# Exploring an antibody interface on a Mycolicibacterium phosphopantetheine-binding protein

The surface this antibody Fv covers has two parts. Near the N-terminus of the target, a phosphopantetheine-binding protein from Mycolicibacterium, a loop and a short helix present an arginine and a tryptophan. Alongside, more helices and loops offer hydrophobic side chains and exposed backbone.

Target sequence: MRGSEPPRLGSWALAAEPTVAQPVSEPDSSGDAYCPPATLIEQIVASIYAEVLGVDRVGVEESFFDSGGDSISAMRAIAAINAALDVELTVLTLFESPSVRSLAQQLENTPAQ

Starting design: VH: EVKLQQSGAELVKPGASVKLSCTASGFPDLNYFIHWVKQRPGQGLEWIGRILVRFSSTKYDPKFQGKATITVDMYSNIAYLRLTSLTSEDTAVYYCGRVGSEGYIDLWGAGTTVTVSS VL: DIELTQSPSSVPVTLGESVSISCRSSTSLLYSDGYNQLYWFLQRPGQSPQLLIYYASNRFSGVSDRFSGSGSGTDFTLRISRVEAGDFGVYYCLQMLDLPLTFGSGTKLEIK

All structures and binding effects here are computed, not measured. HC and LC mark the binder's heavy and light chains, each numbered sequentially. Every variant is built on and compared with the incumbent, the best design so far.

## LC Y31L

LC Y31, in CDR-L1, lies against target R8, L9 and G10 and hydrogen-bonds to the L9 backbone. If we introduce leucine, should we expect the binder to improve?

Result: No, expect no meaningful change. The incumbent stays.

Leucine keeps only the target R8 contact, and LC Q37 loses its bond to that residue's backbone. The tyrosine's extra contacts appear to add little.

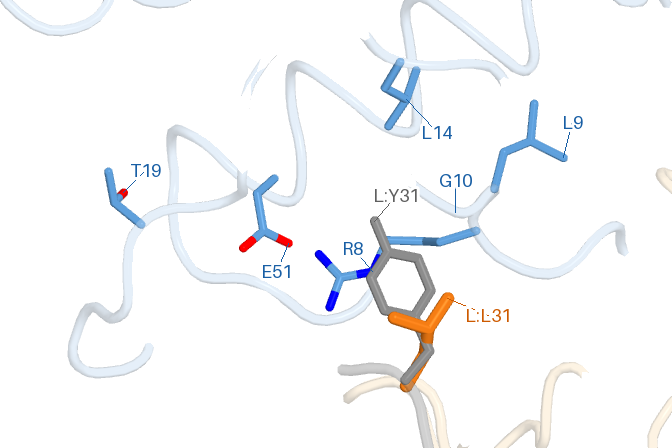
LC Y31L near target R8, L9 and G10, with the old side chain gray, the new one orange and target residues blue. The close-ups each come from a single predicted structure, whose polar contacts are dashed; only those that persist from model to model count as bonds in the text.

## HC S101D

HC S101, in CDR-H3, hydrogen-bonds through its backbone to target Q43. Up, down or flat: where does aspartate send predicted binding?

Result: Up. This variant becomes the incumbent.

Aspartate keeps that bond, rests against target T39 and gains a hydrogen bond to the target L40 backbone. L40 begins a helix, where free backbone NH groups typically welcome a carboxylate, which may explain the gain.

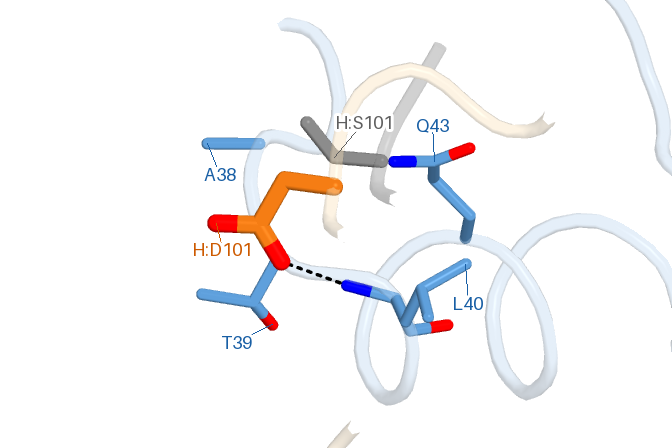
HC S101D beside target A38, T39, L40 and Q43.

## HC F33Y and HC V99T

HC F33, in CDR-H1, touches target W12, A13, L40 and I44, while HC V99, in CDR-H3, meets W12. With a hydroxyl at each position, is binding increased, decreased or unchanged?

Result: Predicted binding is increased. Both changes carry forward.

Both new residues still meet target W12, and tyrosine keeps A13 and L40 but loses I44. Similar shapes with more polarity may suit a partly exposed site, though the contacts do not explain the gain or single out either change.

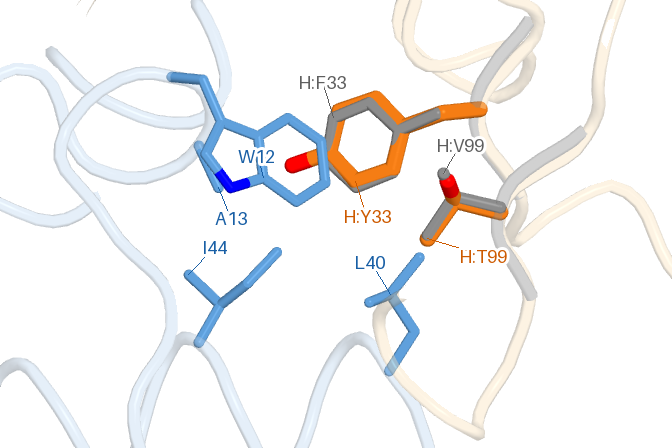
HC F33Y and HC V99T with target W12, A13, L40 and I44.

## HC R54T and HC D101S

HC R54, in CDR-H2, hydrogen-bonds to the backbone of target E108 and T110. HC D101 engages target T39, L40 and Q43. Would you expect threonine and serine, respectively, to destabilise the complex?

Result: Yes, it is predicted to be strongly destabilised. The incumbent stays.

The binder cannot be placed reliably, so its new contacts are unknown. Serine undoes an earlier gain, and threonine probably lacks the reach for arginine's bonds, so both may contribute.

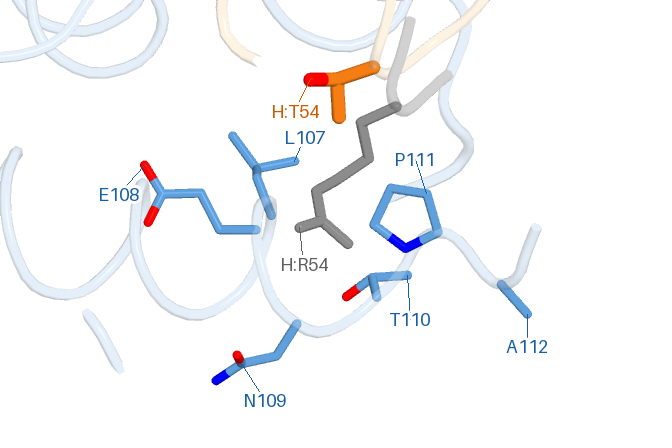
HC R54T near target L107, E108, N109 and T110.

## HC T58A

HC T58, in CDR-H2, only grazes target D86. Should we expect trimming it to alanine to improve the binder?

Result: No, expect a decline. Threonine stays.

Alanine grazes target D86 too. Elsewhere, LC L97 gains a backbone bond to target W12, and LC D98 loses contact with target P18. These shifts do not clearly explain the decline, though the branched threonine may support the loop's shape.

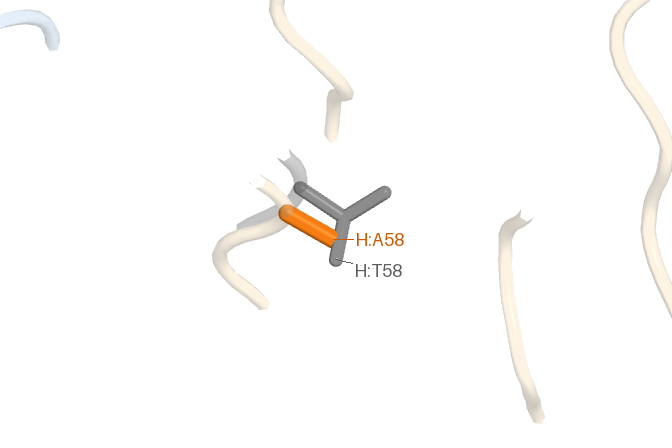
HC T58A, with no target residue close enough to draw.

## LC Q37L, LC L99F and LC L101P

LC Q37, in CDR-L1, hydrogen-bonds to the target R8 backbone. In CDR-L3, LC L99 and LC L101 touch target W12, and the former's backbone bonds to target S11. Does predicted binding go up, down or stay flat with leucine, phenylalanine and proline?

Result: Up. All three changes join the incumbent.

LC L37 lies against target R8. LC F99 and LC P101 both meet target W12, and the phenylalanine keeps the S11 bond while also pressing against that serine. Aromatic and proline rings often pair well with tryptophan, which may help here.

The binder also shifts. HC Y33 and HC R50 gain bonds to the target A13 backbone, and HC K59 to the target S11 backbone. Losses include the HC D101 bond to target Q43 and the HC N31 contact with target I41. No single change can take the credit.

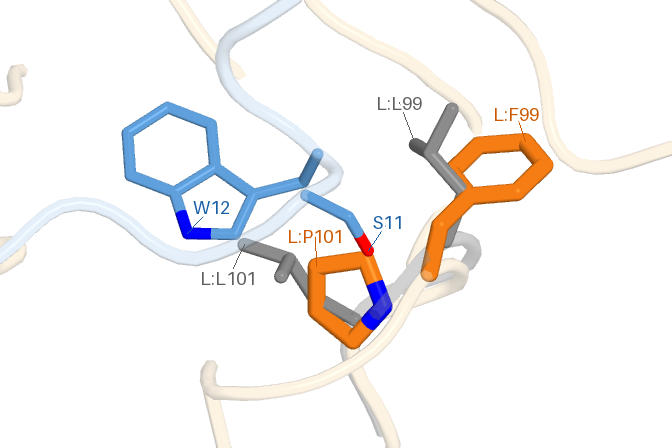
LC L99F and LC L101P beside target S11 and W12.

## HC G100A and HC E102R

These CDR-H3 residues make only glancing contact, HC G100 with target L40 and HC E102 with target P7 and R8. Do alanine and arginine leave binding increased, decreased or unchanged?

Result: Increased, by prediction. Both changes are kept.

Alanine still only brushes target L40, and arginine target P7, while LC M96 gains a backbone-to-backbone bond with target G10. The benefit may be indirect: alanine could steady the loop, and removing a negative charge could suit this acidic target.

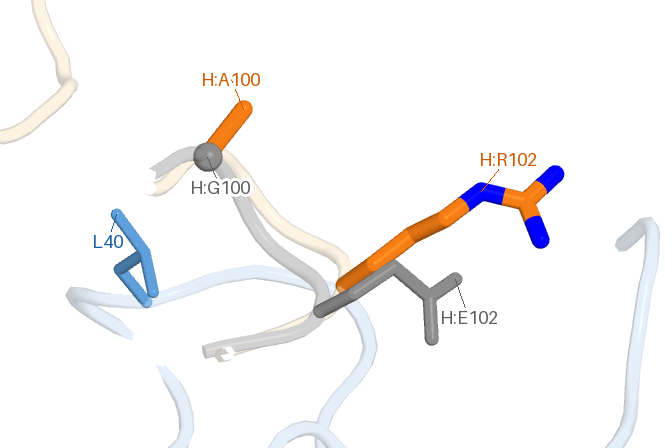
HC G100A and HC E102R with target L40.

## HC D101S and LC Y35L

HC D101 touches target T39 and bonds to the L40 backbone, while LC Y35, in CDR-L1, rests against target R8. Would serine and leucine destabilise the complex?

Result: Yes, a large loss of stability is predicted. Neither change is kept.

The binder shifts, leaving serine in faint contact with target A38, L40 and Q43, and leucine with target A15 and A16. HC Y33 also loses its hold on target A13. This fits the earlier preference for aspartate, although the missing tyrosine may matter too.

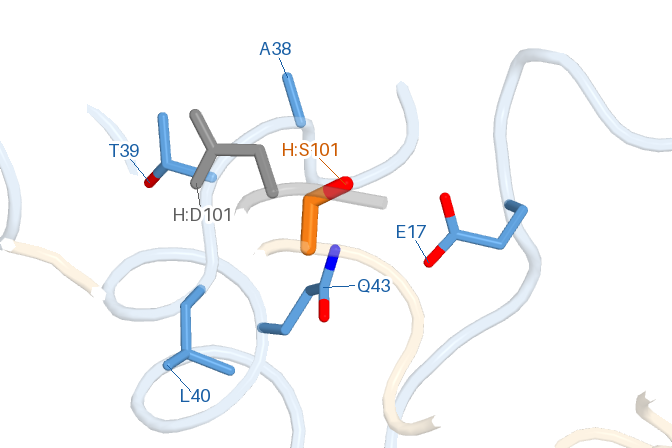
HC D101S near target A38, T39, L40 and Q43.

## HC A100F and LC Y35E

HC A100 skims target L40, and LC Y35 contacts target R8. If we introduce phenylalanine and glutamate, should the binder improve?

Result: No, expect a steep decline. The incumbent stays.

Phenylalanine still only skims target L40, and glutamate touches target R8 without forming a salt bridge. HC K59 loses contact with target W12 and A15. The added bulk may disturb CDR-H3, or the arginine may prefer an aromatic neighbour.

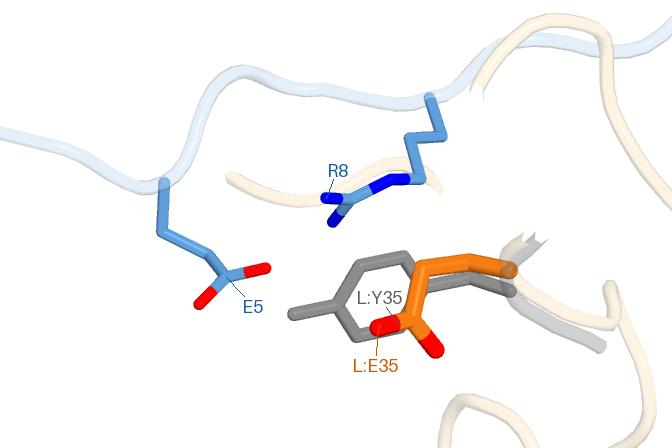
LC Y35E with target E5 and R8.

## HC Y33V and HC R54K

HC Y33 touches target W12, A13 and L40 and bonds to the A13 backbone. HC R54 bonds to the backbone of target E108 and T110. Up, down or flat with valine and lysine?

Result: Predicted binding goes sharply down. Both changes are dropped.

Lysine preserves both backbone bonds, but valine reaches only target W12, and HC N31 loses its contacts with target E108. Removing the ring looks the likelier cause, though the pair does not isolate it.

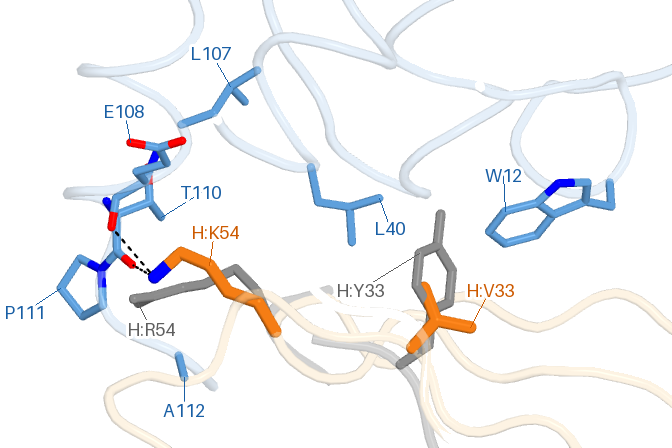
HC Y33V and HC R54K with target W12, L40, E108 and T110.

## HC G103F, LC Y35K and LC P101L

HC G103, in CDR-H3, lightly touches target P7, R8, L9, W12 and L40. LC Y35 sits against target R8, and LC P101 against target W12. With phenylalanine, lysine and leucine, is binding increased, decreased or unchanged?

Result: Computed binding is greatly decreased. The incumbent stays.

No dependable bound structure emerges. Phenylalanine may crowd the space around the glycine, and lysine may repel target R8. Leucine was accommodated at LC 101 earlier, though with different neighbours.

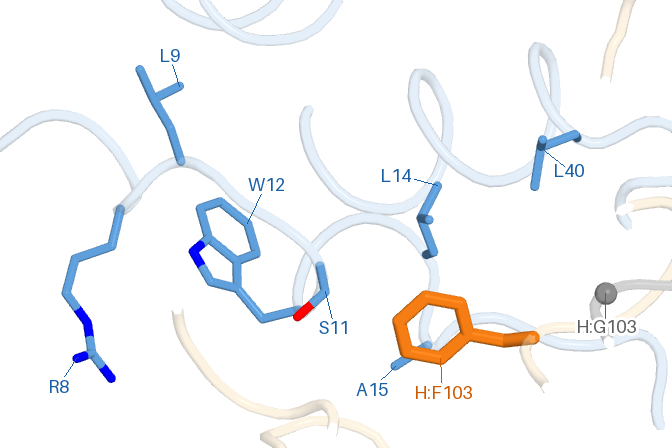
HC G103F among target R8, L9, W12 and L40.

## HC S57V and LC D98T

HC S57, in CDR-H2, touches and hydrogen-bonds to target D86. LC D98, in CDR-L3, just brushes target S11. Would you expect valine and threonine to destabilise the complex?

Result: Yes, marked destabilisation is expected. Neither change carries forward.

Valine trades target D86 for contacts with A15 and L85, while threonine remains marginal at target S11. HC R50 gains contacts with target W12 and L14. Plausibly these additions cannot replace the serine's hydrogen bond, but the LC change may also cost something.

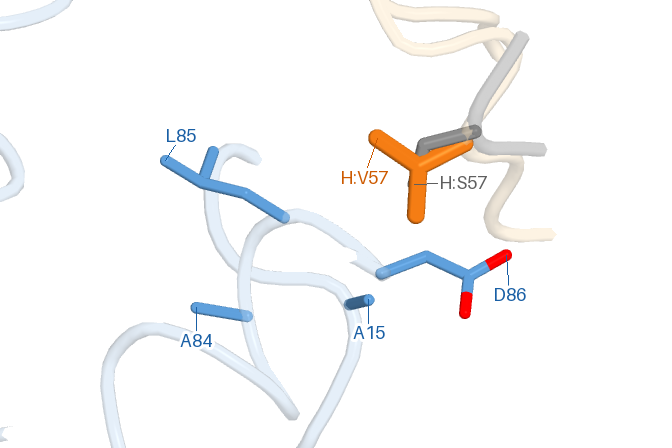
HC S57V near target A15, A84, L85 and D86.

## HC F55L and LC D33Q

HC F55, in CDR-H2, nestles against target L85, V87 and L107. LC D33, in CDR-L1, forms a salt bridge with target R8. Should we expect leucine and glutamine to improve the binder?

Result: No, expect a large decline. The incumbent stays.

The modelled placement is too uncertain to read contacts from. Leucine probably covers less of the hydrophobic patch, and neutral glutamine cannot form a salt bridge, so separate anchors may weaken together.

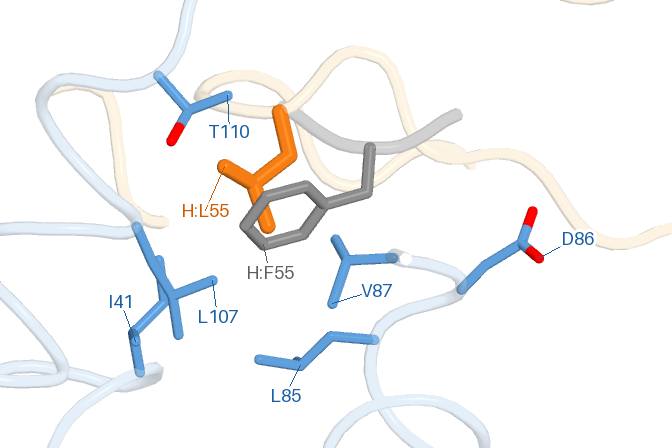
HC F55L with target I41, L85, V87 and L107.

## HC N31T, HC R50P and LC L37Y

HC N31, in CDR-H1, bonds to the target E108 backbone, and HC R50, in CDR-H2, to the backbone of target W12 and A13. LC L37 touches target R8. Up, down or flat with threonine, proline and tyrosine?

Result: Predicted binding is far down. None of the changes is kept.

The complex has no trustworthy geometry to explain this. Proline cannot supply arginine's hydrogen bonds and may distort the strand, while the other changes could add to the loss.

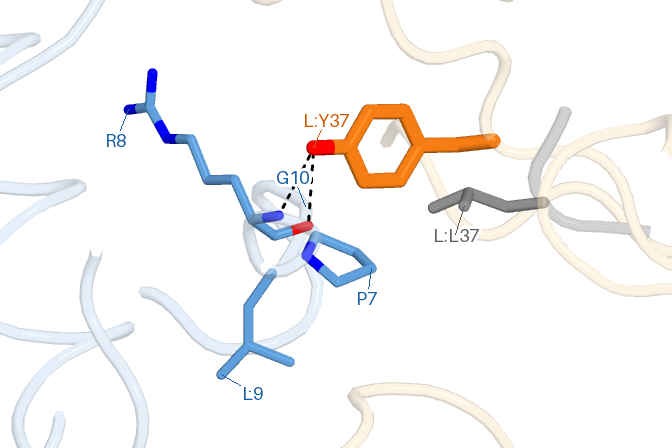
LC L37Y beside target P7, R8, L9 and G10.

## What this target wants from a binder

The best design combines HC F33Y, V99T, G100A, S101D and E102R with LC Q37L, L99F and L101P. It is predicted to bind far better than the start, with a confidently modelled interface.

Final design: VH: EVKLQQSGAELVKPGASVKLSCTASGFPDLNYYIHWVKQRPGQGLEWIGRILVRFSSTKYDPKFQGKATITVDMYSNIAYLRLTSLTSEDTAVYYCGRTADRGYIDLWGAGTTVTVSS VL: DIELTQSPSSVPVTLGESVSISCRSSTSLLYSDGYNLLYWFLQRPGQSPQLLIYYASNRFSGVSDRFSGSGSGTDFTLRISRVEAGDFGVYYCLQMLDFPPTFGSGTKLEIK

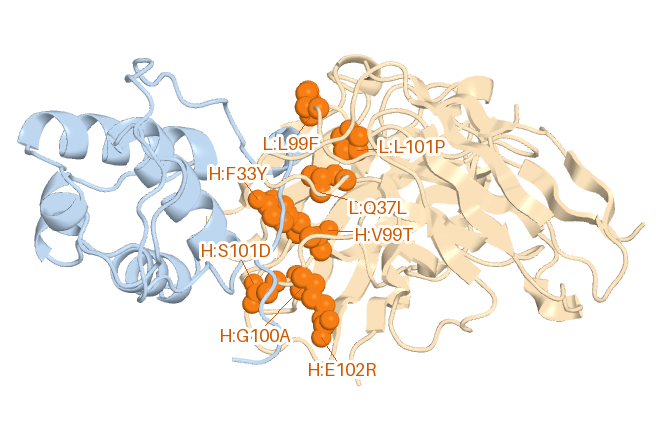
The final complex, with the target pale blue, the binder pale orange and side chains that differ from the start as orange spheres.

The predictions favor surrounding target W12 with rings and compact side chains: HC Y33, H35 and T99, and LC M96, F99 and P101. At target R8, they favor the acidic LC D33 alongside LC Y35, L37 and Y55, while LC 31 accepts either tyrosine or leucine.

Across the remaining surface, they favor an aromatic HC F55 on the hydrophobic patch, a small hydroxyl at HC S57 facing target D86, and long hydrogen-bond donors at HC R50, R54 and K59 reaching the target backbone. Aspartate at HC 101, beside target T39 and L40, has the clearest support, since it helps as a lone change.

The predictions argue against bulky residues at HC 100 and 103, proline at HC 50, and removing the rings at HC 33, HC 55 or LC 35. They also discourage giving up the polar contacts of HC S57 and LC D33. These cautions come from combined changes, so each is an inference about its position.